Fitting a helical minibinder to a Bacillota DNA-binding protein

A surface that mixes oily side chains with arginines and hydroxyl groups poses an awkward problem: a binder has to cover the hydrocarbon without stranding polar groups away from water. Here that surface belonged to a DNA-binding protein from Bacillota, possibly just one domain of it, and the binder had 64 residues. All structures and binding effects were model predictions, so experiments might show otherwise.

Target sequence: MKAPVRFYMINLLIKNKGGLTPHQFHTQLKPIYGNEKQCNETAIDDHLMSMKGVGLVEVKNVKEDKDNNLVVTYAITEYGATRAKKYIPEFLF

Starting binder: ESEKEYRKRAFKFFQEASSEIQSYLADESLSADEVISKIQELMRSGKLDPDKAMQFVFMVLASR

Computed backbone of the complex, before any changes:
Amino acid sequence: MKAPVRFYMINLLIKNKGGLTPHQFHTQLKPIYGNEKQCNETAIDDHLMSMKGVGLVEVKNVKEDKDNNLVVTYAITEYGATRAKKYIPEFLF
Amino acid sequence: ESEKEYRKRAFKFFQEASSEIQSYLADESLSADEVISKIQELMRSGKLDPDKAMQFVFMVLASR
């Protein structure tokens, strides 16, 4: 059983406490999920906003890239890490 | 916990949910955000325990 995309994303954030950008998520997810519609950068950003809305994820940093696009770094919250350990089953990872 | 044990636990938790919550989780026309928003409304109104609400949120994150 392949992990649900958002569970995989939470696991990545736990392993990378400094946070990840949507592009970094896409790079890590693509080898596993390919071109699944839940794994394009727009979908990834939507997932991060959903998880932020329930307190699992927070914005760590915002900066502009060379083309003046906003680049957001997302990190797991302490609450998110403890809830994930409770509800995400270990067999997936 | 094995995959089989996880699926059993998830199904049992779903079965113990109110008919209202079951209907939200089963409605394929609702996005993850729409279901989560409904769960949060129940929590804010005092109709759903916060720990149970978060467990339902994780079910949604796994299913949509």

The starting design, the first lead, faced the target mainly with helix 4, helped by helices 1 and 3. Below, residues are the binder's unless marked as the target's.

The first step combined Glu1→Trp, Met54→Lys and Gln55→Ile, a change predicted to reduce affinity sharply. Met54 had packed against target Leu56, Tyr79, Arg83 and Tyr87, and Gln55 against that same Tyr87. The binder now docked differently, with Lys54 on target Val62 and Lys63 and Ile55 lacking a steady partner. A positive charge probably suited the original patch poorly.

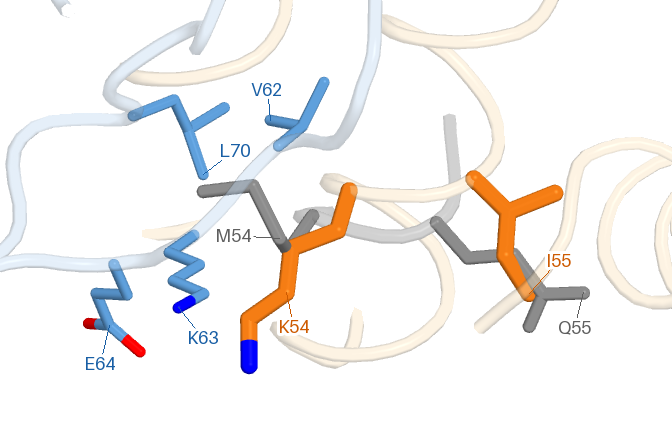
Met54→Lys and Gln55→Ile near target Val62 and Lys63, with the old binder laid onto the new pose (old side chains gray, new orange, target blue). Only one of the repeated predictions is pictured each time, with dashes for its possible hydrogen bonds; the text follows the consensus of the predictions, so the two can differ.

Asp33→Ser with Gln40→Met was classed by the prediction as affinity-enhancing. Both helix 3 positions gave up hydrogen bonds, to target Ser50 and the backbone of target Gly53 respectively. Met40 kept the packing on target Val54, plausibly a better match for a nonpolar side chain, and Leu61 gained target Phe7. This became the current lead.

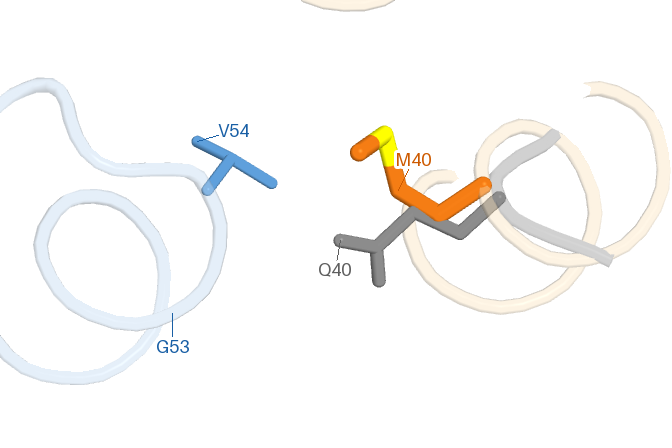
Gln40→Met beside target Gly53 and Val54.

Ala32→Gly, Met40→Phe and Val60→Thr rendered the binder far less potent in the model. Phe40 still reached target Val54, and Ser33 gained a hydrogen bond to target Ser50, but Leu61 lost target Met51. Glycine and threonine may also have weakened their helices.

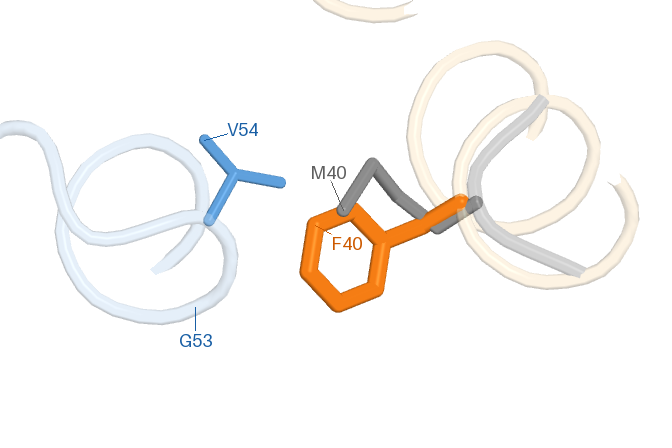
Met40→Phe beside target Gly53 and Val54.

The variant with Ser2→Tyr, Glu3→Met and Leu61→Gln showed a large predicted drop in affinity and had no reliable pose. Glu3 had bonded to the backbone of target Met1, while Leu61 had rested on target Arg6, Phe7 and Met51, largely greasy surroundings for an amide.

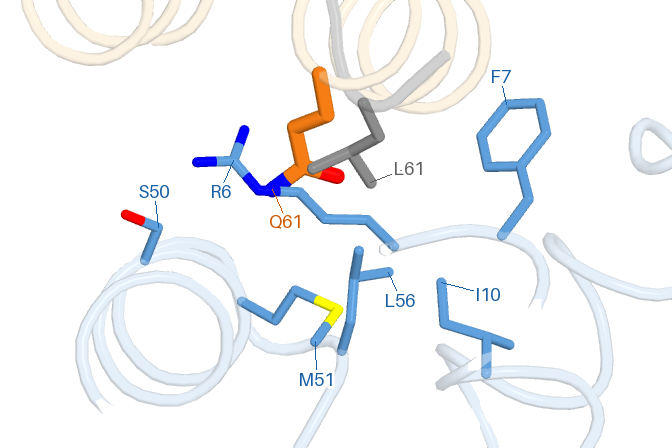
Leu61→Gln among target Arg6, Phe7 and Met51.

Glu1→Met, Arg7→Leu and Leu61→Phe together counted as affinity-enhancing in the model. Phe61 lost leucine's backbone hydrogen bond to target Arg6 but kept its packing partners and added target Ile10 and Leu56, suggesting that the ring filled the hollow better. Ala62 lost target Pro4. Met1 and Leu7 made little or no contact, though they could have contributed. All three were carried forward.

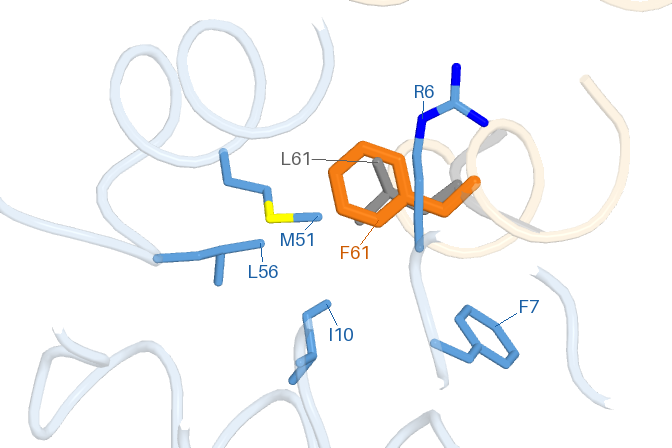
Leu61→Phe among target Phe7, Ile10, Met51 and Leu56.

Met1→Ala, Glu3→Lys, Tyr6→Phe and Ile36→Val made the binder much less potent by prediction. Phe6 preserved the packing on target Pro89 and Phe91, but Lys3, unable to accept a hydrogen bond as glutamate does, lost target Met1. Phe61 also traded target Ile10 for Ser50.

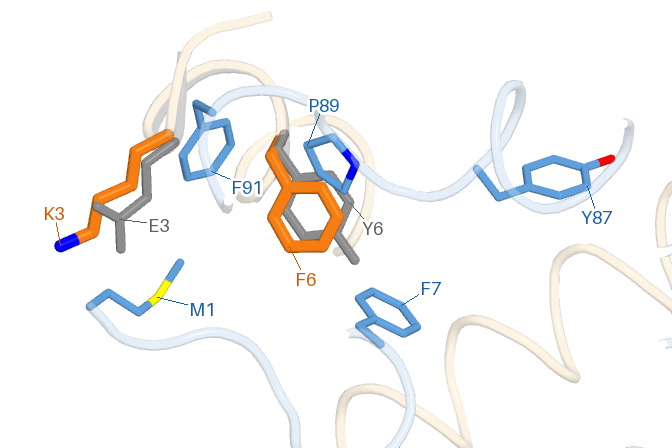
Tyr6→Phe and Glu3→Lys near target Met1, Pro89 and Phe91.

For the modelled complex, Met40→Phe, Phe61→Ile and Ala62→Ile amounted to a strongly affinity-reducing change, leaving the docking uncertain. Ala62 had sat against target Phe7, so branched isoleucines may have crowded that spot while underfilling the neighboring hollow.

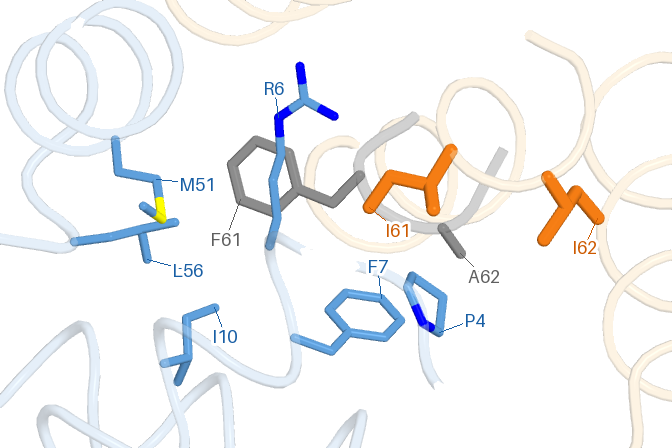
Phe61→Ile and Ala62→Ile near target Pro4, Phe7 and Ile10.

Glu3→Phe, Ser33→Asp and Arg64→His fell into the strongly affinity-reducing class of predictions. Asp33 bonded to target Ser50, and His64 made backbone hydrogen bonds with target Arg6 and Gln38. Phe3 still packed on target Met1 and Phe91 but lacked glutamate's hydrogen bond, the clearest loss.

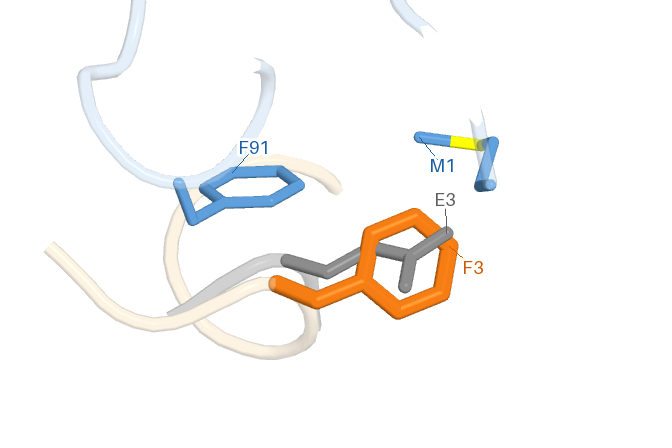
Glu3→Phe beside target Met1 and Phe91.

Glu3→Thr, Ala32→Ile and Arg64→Asn were expected to leave the binder far less potent. Thr3 kept its packing without the hydrogen bond, and Asn64 merely grazed target Gln38, where Arg64 had made a backbone bond. Tyr6 swapped target Phe91 for Phe7 and Phe61 lost target Ile10, so the fit seemed to slip at both ends.

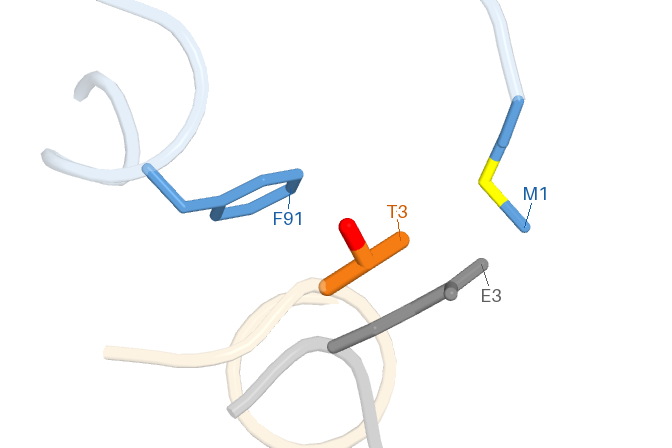
Glu3→Thr beside target Met1 and Phe91.

The Tyr6→Arg, Leu7→Arg, Ser31→Asn and Lys52→Asn variant was a large step down in computed affinity. Of these positions, only Tyr6 had steadily touched the target. Arg6 did not take over its packing on target Pro89 and Phe91, and Glu3 lost its contacts too, suggesting that the ring had anchored helix 1.

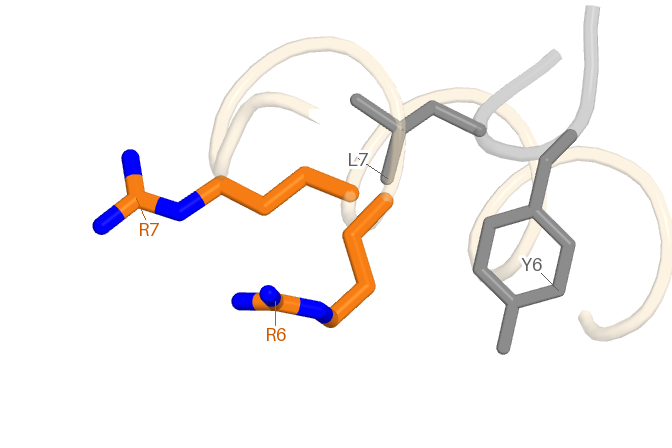
Tyr6→Arg and Leu7→Arg, with the old binder laid onto the new pose.

Ser2→Leu, Tyr6→Gln, Asp51→Glu and Arg64→Asp were predicted to be heavily affinity-reducing, and no trustworthy pose emerged. Besides removing the Tyr6 ring, this step lengthened Asp51, which had formed a salt bridge with target Arg83. Keeping the charge may not have kept the geometry.

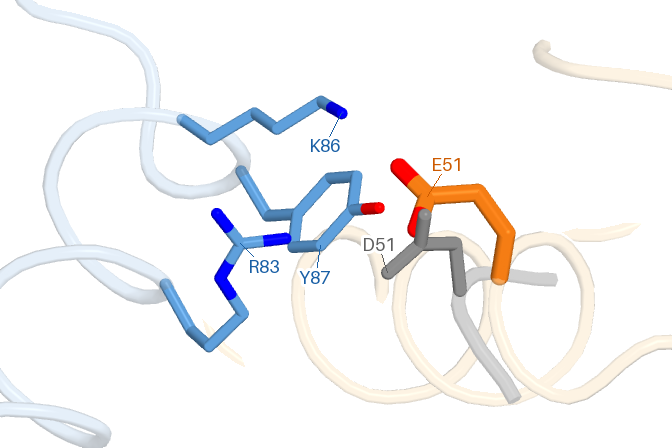
Asp51→Glu near target Arg83, Lys86 and Tyr87, laid onto the earlier design's pose.

Lys4→Glu, Ala10→Leu, Ser45→Ala and Ser63→Thr rendered the modelled binder more potent. None of these positions steadily touched the target before or after, and Met54 even lost target Tyr87, so the contacts did not explain the gain. Firmer helices or internal packing were possible causes. This variant became the current lead.

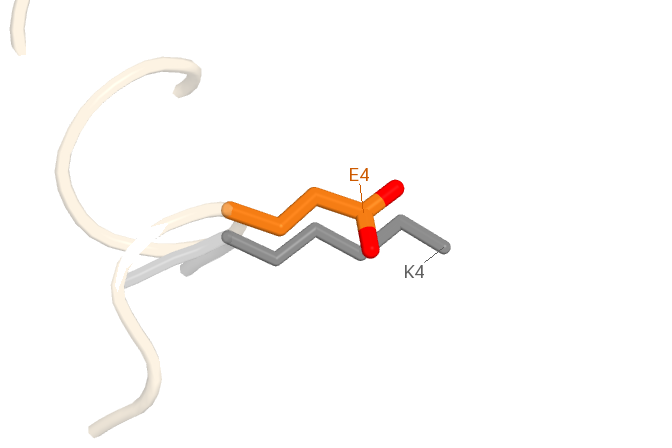
Lys4→Glu, with no target residue close enough to draw.

Met40→Gln, Met54→Ser and Ala62→Leu cut predicted affinity steeply, with no settled binding mode. Serine was presumably too short to cover target Val54, Leu56, Tyr79 and Arg83 as Met54 had, and leucine added bulk beside target Phe7.

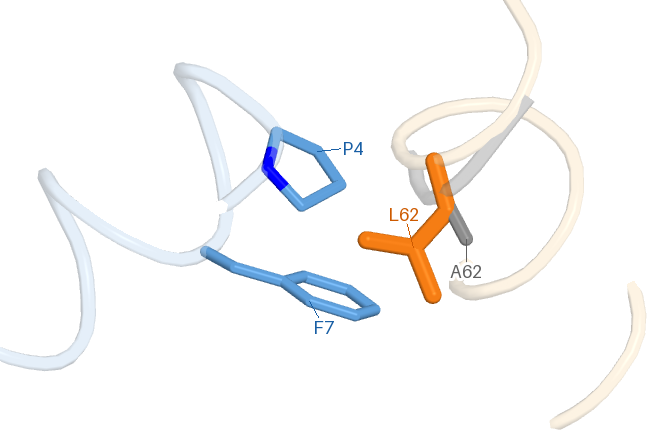
Ala62→Leu near target Pro4 and Phe7, laid onto the earlier design's pose.

Ser2→Ile with Phe61→Tyr was classed as strongly affinity-reducing in the model. Ile2 gained packing on target Phe91 and Tyr61 kept all of phenylalanine's partners, while Ser33 lost a hydrogen bond to target Ser50. Such small shifts hardly explained the drop, although burying a hydroxyl may have been costly.

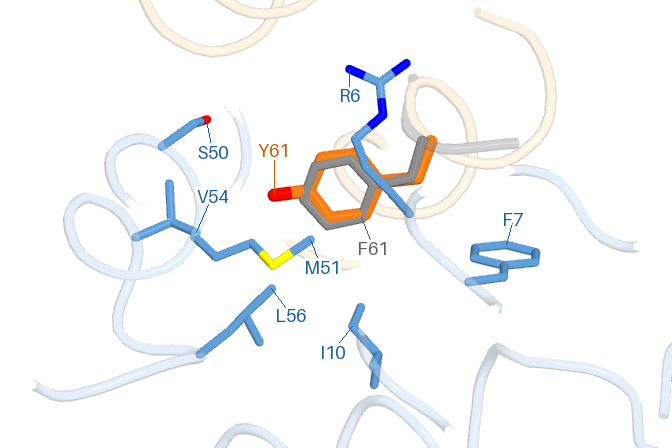
Phe61→Tyr among target Phe7, Ile10, Ser50 and Met51.

Ile36→Phe, Met54→Glu and Phe58→Tyr made the binder much less potent in the calculation, which could not place it with confidence. Phe58 had nestled among target Phe7, Ile10, Leu56, Arg83, Ala84, Tyr87 and Ile88. A hydroxyl there and a charge at 54 likely both clashed with the mostly nonpolar lining.

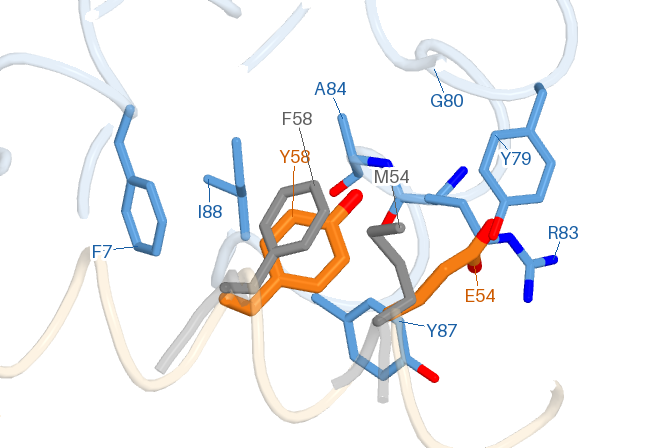
Phe58→Tyr and Met54→Glu near target Phe7, Arg83 and Tyr87, laid onto the earlier design's pose.

The Met1→Leu, Met40→Ile, Phe58→Val and Phe61→Glu variant suffered a major loss of predicted affinity and lacked a dependable pose. Both central rings were gone: valine probably left a cavity, and glutamate brought a charge where Phe61 had met target Ile10 and Met51.

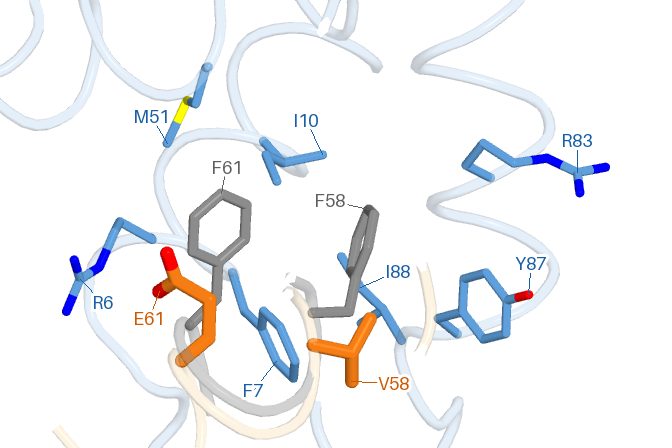
Phe61→Glu and Phe58→Val near target Phe7, Ile10 and Met51, laid onto the earlier design's pose.

Glu28→Lys, Met54→Phe, Phe58→Asp and Phe61→Leu were computed to be severely affinity-reducing, and the docking was unresolved. Leucine at 61 had supported a pose earlier and Glu28 had no steady target contact, which cast more suspicion on a carboxylate in the Phe58 pocket or a rigid ring at 54.

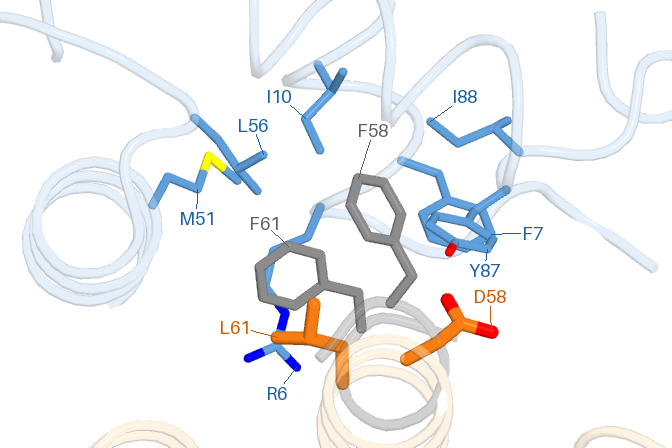
Phe58→Asp and Phe61→Leu near target Phe7, Leu56 and Ile88, laid onto the earlier design's pose.

Glu3→Ile, Phe61→Trp and Arg64→Glu left the binder far less potent by prediction, without a credible pose. Tryptophan may have overfilled the hollow by target Ile10 and Met51, but isoleucine also removed Glu3's hydrogen-bonding group, and the charge at 64 was reversed.

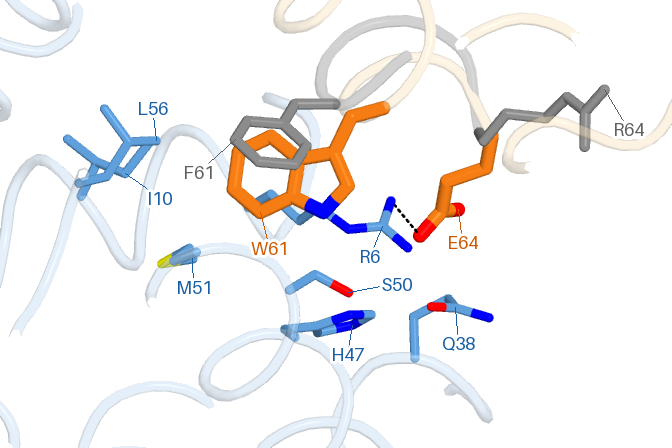
Phe61→Trp and Arg64→Glu near target Arg6, Ile10, Gln38 and Met51.

For the complex, Ser2→Gly, Glu3→Gln, Val57→Ile and Ala62→Pro were a strongly affinity-reducing change in the model, with the placement again uncertain. Val57 had packed on target Val54 and Ala62 on target Phe7. Proline, lacking a backbone NH, may have distorted helix 4 right beside Phe61.

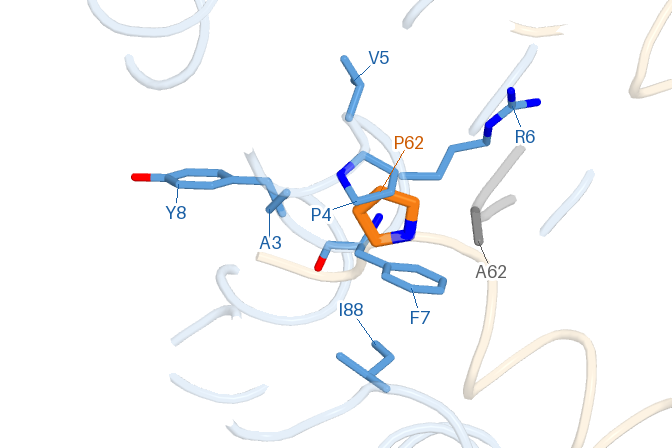
Ala62→Pro near target Pro4, Arg6 and Phe7, laid onto the earlier design's pose.

The best design overall carried Glu1→Met, Lys4→Glu, Arg7→Leu, Ala10→Leu, Asp33→Ser, Gln40→Met, Ser45→Ala, Leu61→Phe and Ser63→Thr. Its predicted binding was far better than the starting design's, and its interface was modelled with confidence.

Final binder: MSEEEYLKRLFKFFQEASSEIQSYLADESLSASEVISKIMELMRAGKLDPDKAMQFVFMVFATR

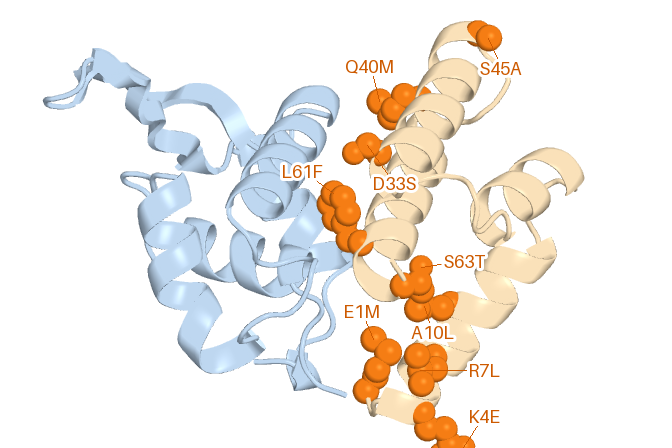
The whole final complex, with the target pale blue, the binder pale orange and side chains that differ from the start as orange spheres.

Since mutations always came in groups, the preferences at single positions remained inferences. The predictions favored a nonpolar face on helix 4: phenylalanine at 58 against target Phe7, Ala84, Tyr87 and Ile88, another at 61 against target Ile10, Met51 and Leu56, flexible methionine at 54, and small residues at 57 and 62. Met40 added cover on target Val54, and Tyr6 lay on target Pro89 and Phe91. Around the rim they favored Asp51 paired with target Arg83, Glu3 bonded to the backbone of target Met1, Ser33 by target Ser50, and Arg64 making backbone bonds with target Arg6 and Gln38. They disfavored designs with charged or polar groups at 54, 58 or 61, a larger ring at 61, bulk or proline at 62, or replacements for Glu3 or Tyr6.